# Shaping a minibinder against a CopG family transcriptional regulator

An extended strand needs partners for its backbone hydrogen bonds, while nonpolar helix faces need shelter from water. The site considered here, on a CopG family transcriptional regulator from Actinomycetes, poses both problems at once. The starting 94-residue minibinder flanks a target strand with two of its own, lays a helix against the target's helices, and pairs its tail with a second target strand.

Target sequence: MLLEEKQMNNDRQEGKGVRLSVNLSAEAAEAIRTITSRRGVTLTEALRRAISTQKYIDDAAQRGARILIEEPDKTLKELIFPL

Starting binder: DIFIYFEEDGNTLTFPLDGYPPEESDLPVRKTETYTDSKGNEITITLEGETVEAVRRYEPLARALAMRLILLANAAGIDFDFKPPGEEEYELLQ

Predicted structure:
Amino acid sequence: MLLEEKQMNNDRQEGKGVRLSVNLSAEAAEAIRTITSRRGVTLTEALRRAISTQKYIDDAAQRGARILIEEPDKTLKELIFPL
Amino acid sequence: DIFIYFEEDGNTLTFPLDGYPPEESDLPVRKTETYTDSKGNEITITLEGETVEAVRRYEPLARALAMRLILLANAAGIDFDFKPPGEEEYELLQ
């Protein structure tokens, strides 16, 4: 009978948001834009990708996945996330 | 999903991370971290949220983003005083 009210809770909760802001001084912004421009992306897109990648990795680690780096000499390292 | 909000006011980029907080709304919890070099360059990362727990949930992401920005700046010749991850950030497999 009240399932529709529970379905309404599927919408995002008001007032539960989190906002992240990045401010860069002018020289830092220009330097970083130079690097990202050479890679064919805007600074905003580079940051969006970094945020998405980090979230994917964090979610995978919470599921028990291991994040591995194989060095050129075939040494394997597992990336450990503090906390 | 993460929705990207970009604001070009003074080289500030703003990202809504969870939910949909009103843009330009006054969120009651704020945490700011600033990284500087010796020449006065700055990278400032600010988290704002409704509760301390909401902000705390995203502190690791904010720190990871700061490290990424510092590495990009270092590649461009700006030497921010932030050490890269040490050996406790990884473990050799046996």

All structures and binding outcomes below are computed predictions, not measurements. Each mutant derives from the incumbent, the best design so far. Residues belong to the binder unless assigned to the target.

## 1. L47→R and Y58→K

Built from the starting design, this mutant is predicted to be a far weaker binder. L47 and Y58 originally cover target L20 and V18, respectively. Charges probably suit this nonpolar strand face poorly, although the mutant cannot be placed reliably.

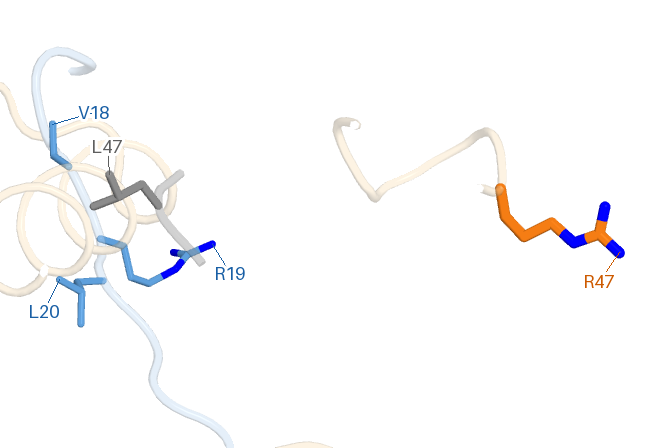
L47→R overlaid on the earlier pose, with the old side chain gray, the new one orange, and target V18, R19 and L20 blue. Only one of the repeated predictions is pictured each time, with dashes for its possible hydrogen bonds; the discussion ignores those that don't recur across predictions.

## 2. L93→G

With L93→G, binding is expected to stay about level, and the incumbent stands. L93 contacts target L68, L76 and E78 and pairs with the target L76 backbone, whereas glycine only grazes target E78 and I80. This tail leucine appears dispensable.

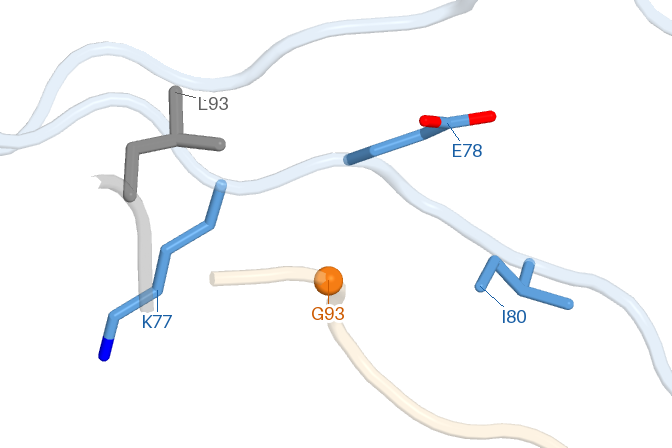
L93→G in the new pose, beside target K77, E78 and I80.

## 3. E23→Q

When E23→Q is introduced, predicted binding improves, and the change is carried forward. Loop residue E23 has no stable target contact, while glutamine brushes target R19. In the helix, L65 gains contact with target L47, and L72 with target T36. How removing a loop charge produces the benefit is unclear.

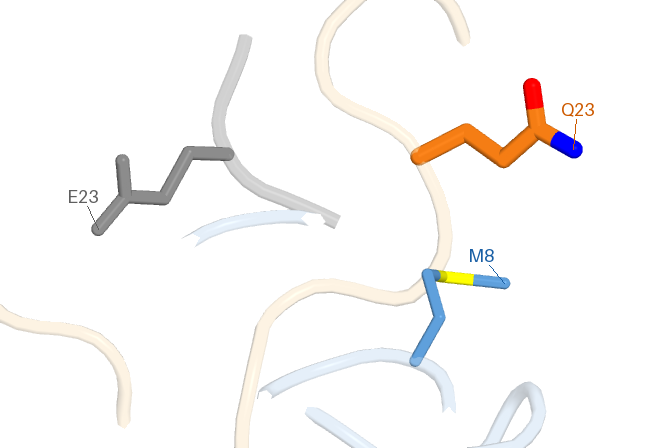
E23→Q in the new pose, with target M8.

## 4. N11→W and Y20→N

This mutant is modelled as weaker than the new incumbent. W11 keeps the backbone bond to target L24 and reaches target A29 and R33, while position 20 trades packing on target Q13 for a glancing contact with target K16. L13, L61 and L65 each lose a contact with the target's helices, perhaps outweighing the gains in the loop.

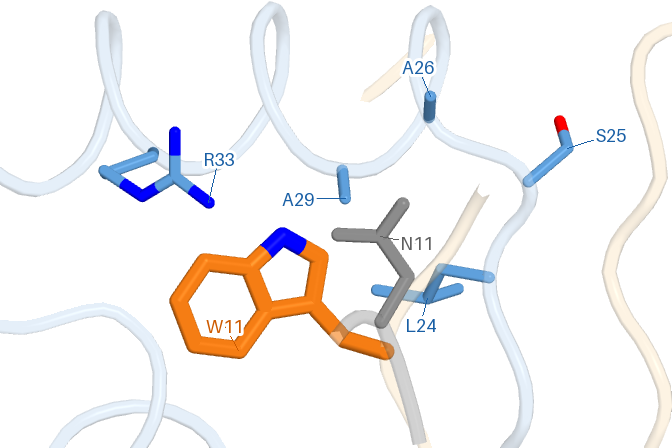
N11→W near target L24, A29 and R33.

## 5. E42→A and A76→V

With E42→A and A76→V, binding is expected to decrease. Strand position 42 keeps its backbone bonds to target S25, but helix position 76 loses its hold on target A31 and I35. Branched valine may fit poorly there, although its effect is not isolated.

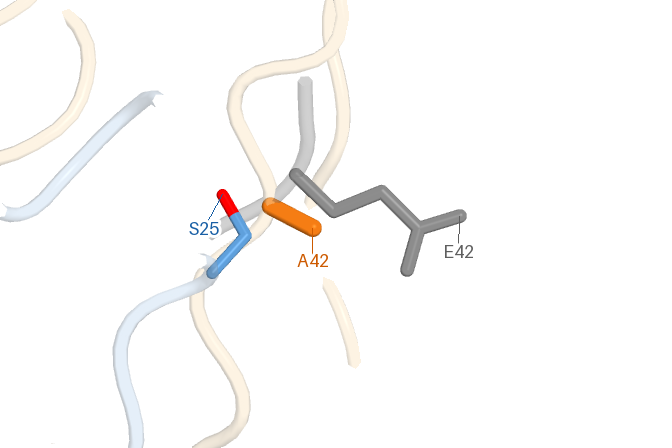
E42→A beside target S25.

## 6. L47→W and L65→E

When L47→W and L65→E are introduced, predicted binding declines sharply, leaving no dependable pose. Both leucines touch target L20 in the incumbent, and L65 also meets target L47 and I51. Either extra bulk or a buried carboxylate could disrupt this hydrophobic cluster.

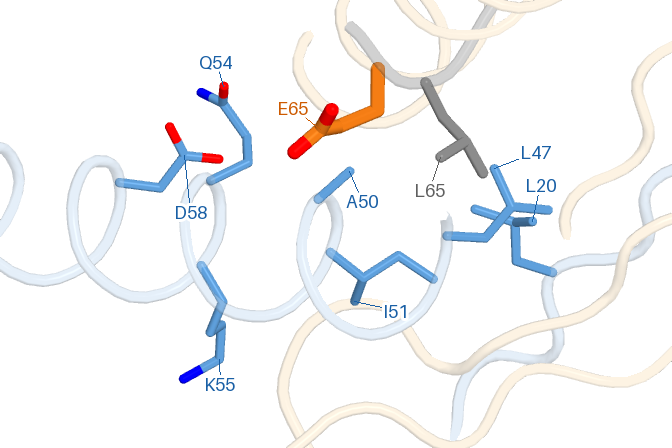
L65→E overlaid on the earlier pose, near target L20, L47 and I51.

## 7. I43→T and E91→V

This mutant is predicted to be much the weaker binder. T43 still touches target L24 and adds a hydrogen bond to the target S25 backbone, while N41 and E42 each lose a bond to that serine. V91 preserves the tail's pairing and removes a like charge near target E78. The polar rearrangement around position 43 is a plausible but unproven cause.

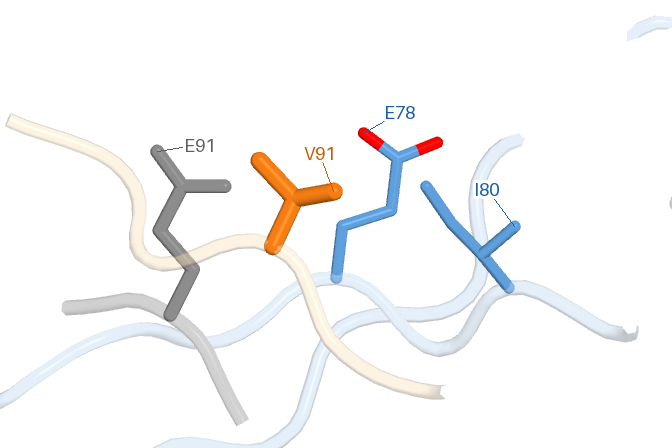
E91→V beside target E78 and I80.

## 8. P16→D

With P16→D, binding is expected to fall. Proline lightly touches target V18 and R19, aspartate only the former, and L72 loses contact with target T36. Proline may help by restraining its strand, since its direct contacts explain little.

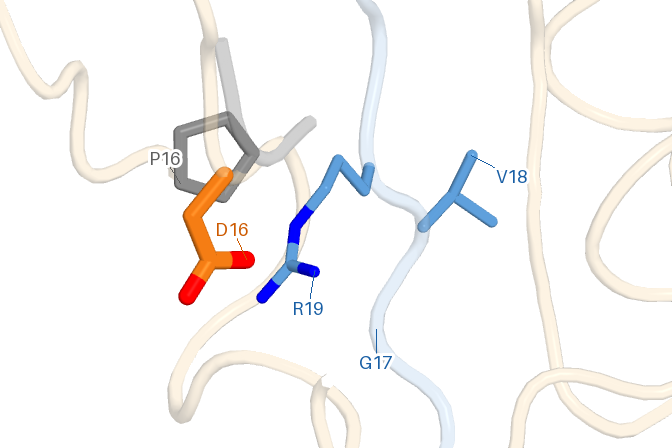
P16→D beside target G17, V18 and R19.

## 9. D18→E and L69→V

When D18→E and L69→V are introduced, computed binding declines. Position 18, previously peripheral, gains backbone pairing with target V18. Helix position 69 keeps target L47 but loses target V22, suggesting that valine is too short to bridge them.

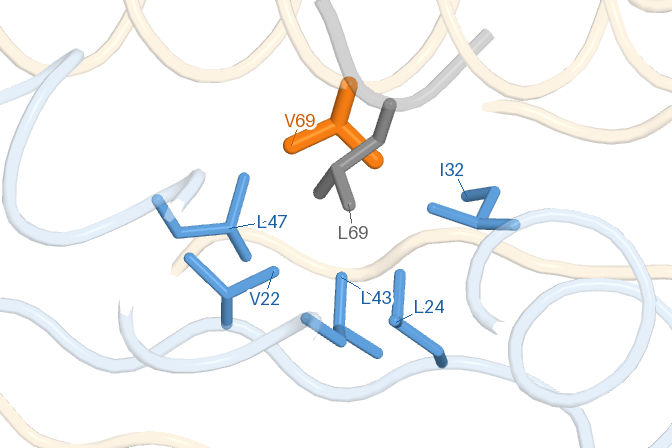
L69→V among target V22, L24, I32, L43 and L47.

## 10. D18→A and L65→E

This mutant is modelled as far weaker, with no trustworthy placement. In the incumbent, D18 only skims target K16 and G17, whereas L65 lies among target L20, L47 and I51. A second large loss involving E65 points toward the cost of burying charge.

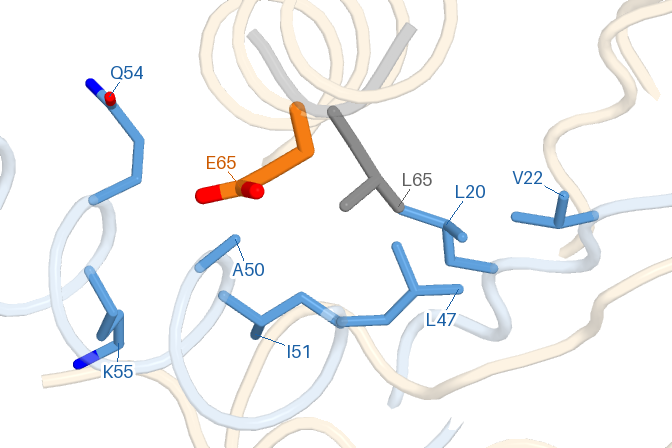
L65→E overlaid on the earlier pose, near target L20, V22, L47 and I51.

## 11. I43→A and L69→M

With I43→A and L69→M, binding is expected to drop steeply, and the pose is uncertain. Alanine may uncover target L24, which I43 covers, while flexible methionine may not reproduce leucine's fit against target V22 and L47.

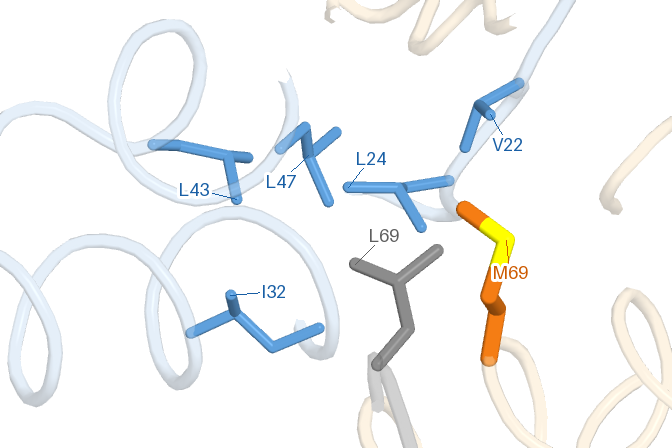
L69→M overlaid on the earlier pose, near target V22, L24 and L47.

## 12. L65→A and L71→E

When L65→A and L71→E are introduced, predicted binding improves, and both join the incumbent. A65 retains target I51 but gives up target L20 and L47. R68 now packs against target L47, P60 against target Q54, and P21 against target G17. Neither residue at position 71 makes a lasting target contact. Alanine may let the helix resettle, and glutamate may suit a solvent-facing position, but their contributions cannot be separated.

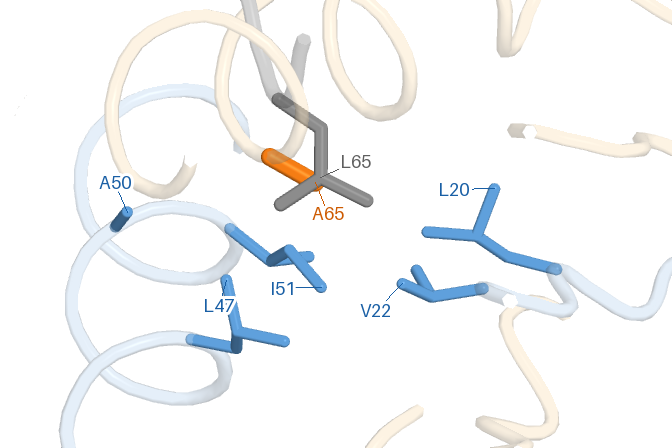
L65→A among target L20, L47, A50 and I51.

## 13. R68→D

The R68→D mutant is predicted to be far weaker and has no reliable pose. R68 lies against target L47 and A50, close to the like charge of target R39. Aspartate would remove that repulsion, so the loss suggests that arginine's long aliphatic stem matters more. Aspartate is also a poor helix former.

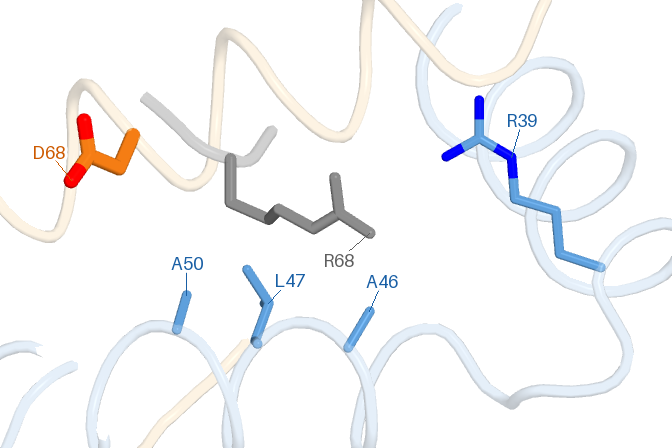
R68→D overlaid on the earlier pose, near target R39, L47 and A50.

## 14. P60→N

With P60→N, binding is expected to remain about the same, and proline is kept. Both residues rest against target Q54, so this helix contact apparently does not require the ring.

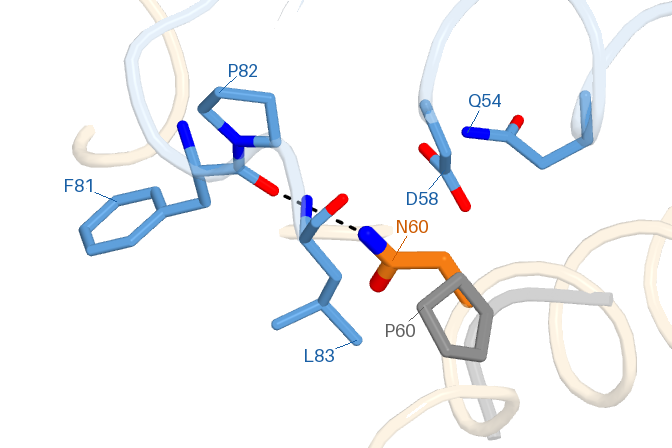
P60→N near target Q54, D58 and F81.

## 15. P21→V and P28→L

When P21→V and P28→L are introduced, modelled binding declines greatly. Position 21 loses target G17 and R19, while position 28 makes no stable contact before or after. The binder shifts, breaking hydrogen bonds from G10 to target R33 and from D18 to target V18. One or both prolines may hold the loop in shape.

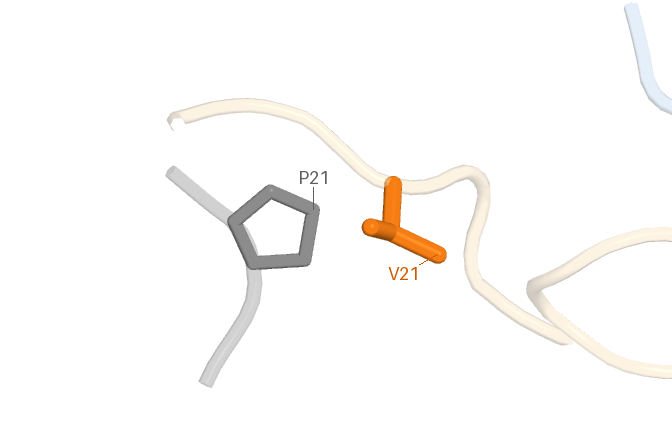
P21→V in the new pose, with no target residue near enough to draw.

## 16. A64→G

The A64→G mutant is computed to be the weaker binder. Packing against target Q54 dwindles to a light touch, and A65, R68 and L69 each lose a nonpolar contact. Glycine removes a methyl group and probably loosens the helix.

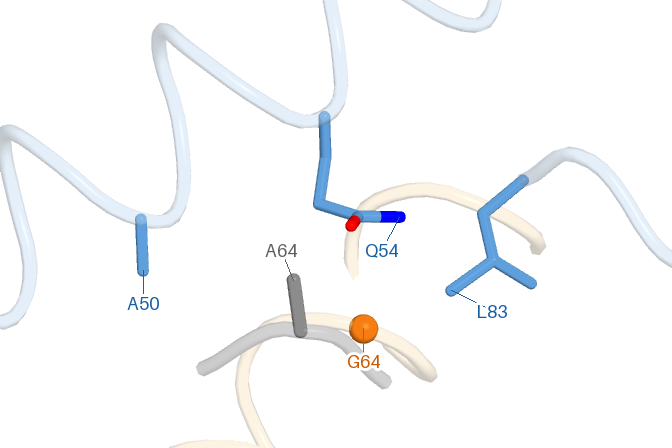
A64→G near target A50, Q54 and L83.

## 17. L69→W and A75→L

With L69→W and A75→L, binding is expected to decrease severely. In the incumbent, L69 nestles among target V22, L24 and L47, and A75 meets target I35. Either enlargement could crowd the helix away, but there is no credible pose to confirm this.

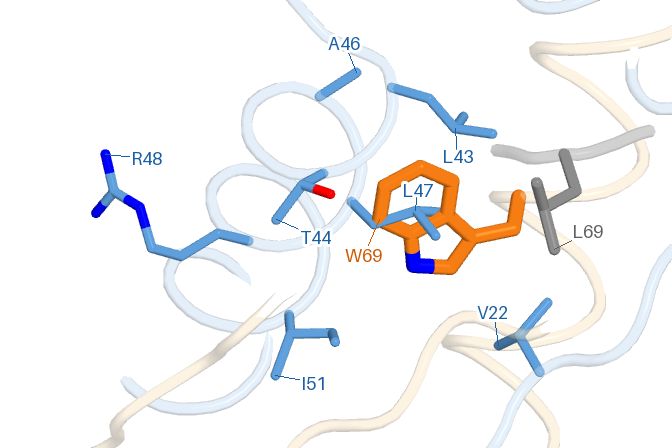
L69→W overlaid on the earlier pose, near target V22, L43 and L47.

## The final design and what the target wants

The best design is mutant 12, which carries E23→Q, L65→A and L71→E and is predicted to bind far better than the start.

Final binder: DIFIYFEEDGNTLTFPLDGYPPQESDLPVRKTETYTDSKGNEITITLEGETVEAVRRYEPLARAAAMRLIELANAAGIDFDFKPPGEEEYELLQ

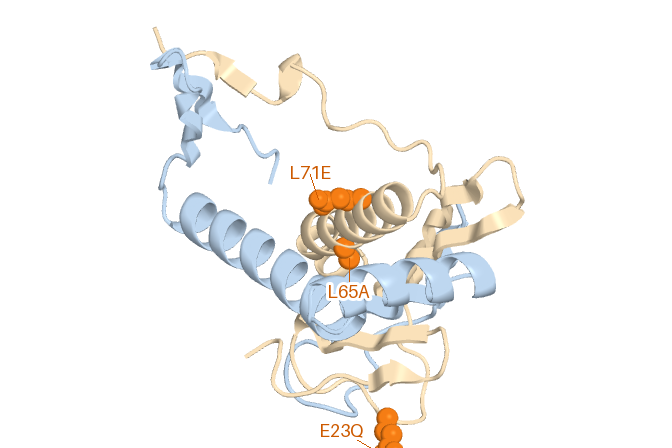
The final complex, with the target pale blue, the binder pale orange, and the changed side chains Q23, A65 and E71 as orange spheres.

The predictions favor backbone pairing along both edges of target V18–L24, supplied by binder residues 11–18 and 42–50. They favor nonpolar cover for that strand from I43, L47, Y58 and L69, with leucine preferred at 69, although these positions are tested only in paired changes.

Against the target's helices, they favor alanine over glycine at 64 and arginine over aspartate at 68. Paired changes also support alanine at 65, 75 and 76, glutamate at 71, and the prolines at 21 and 28. Proline at 16 and glutamine at 23 each have support from single changes, while positions 60 and 93 tolerate the replacements tried. The features to avoid, as far as the predictions show, are charge within the hydrophobic cluster, added bulk on the helix's contact face, and substitutions likely to loosen the backbone.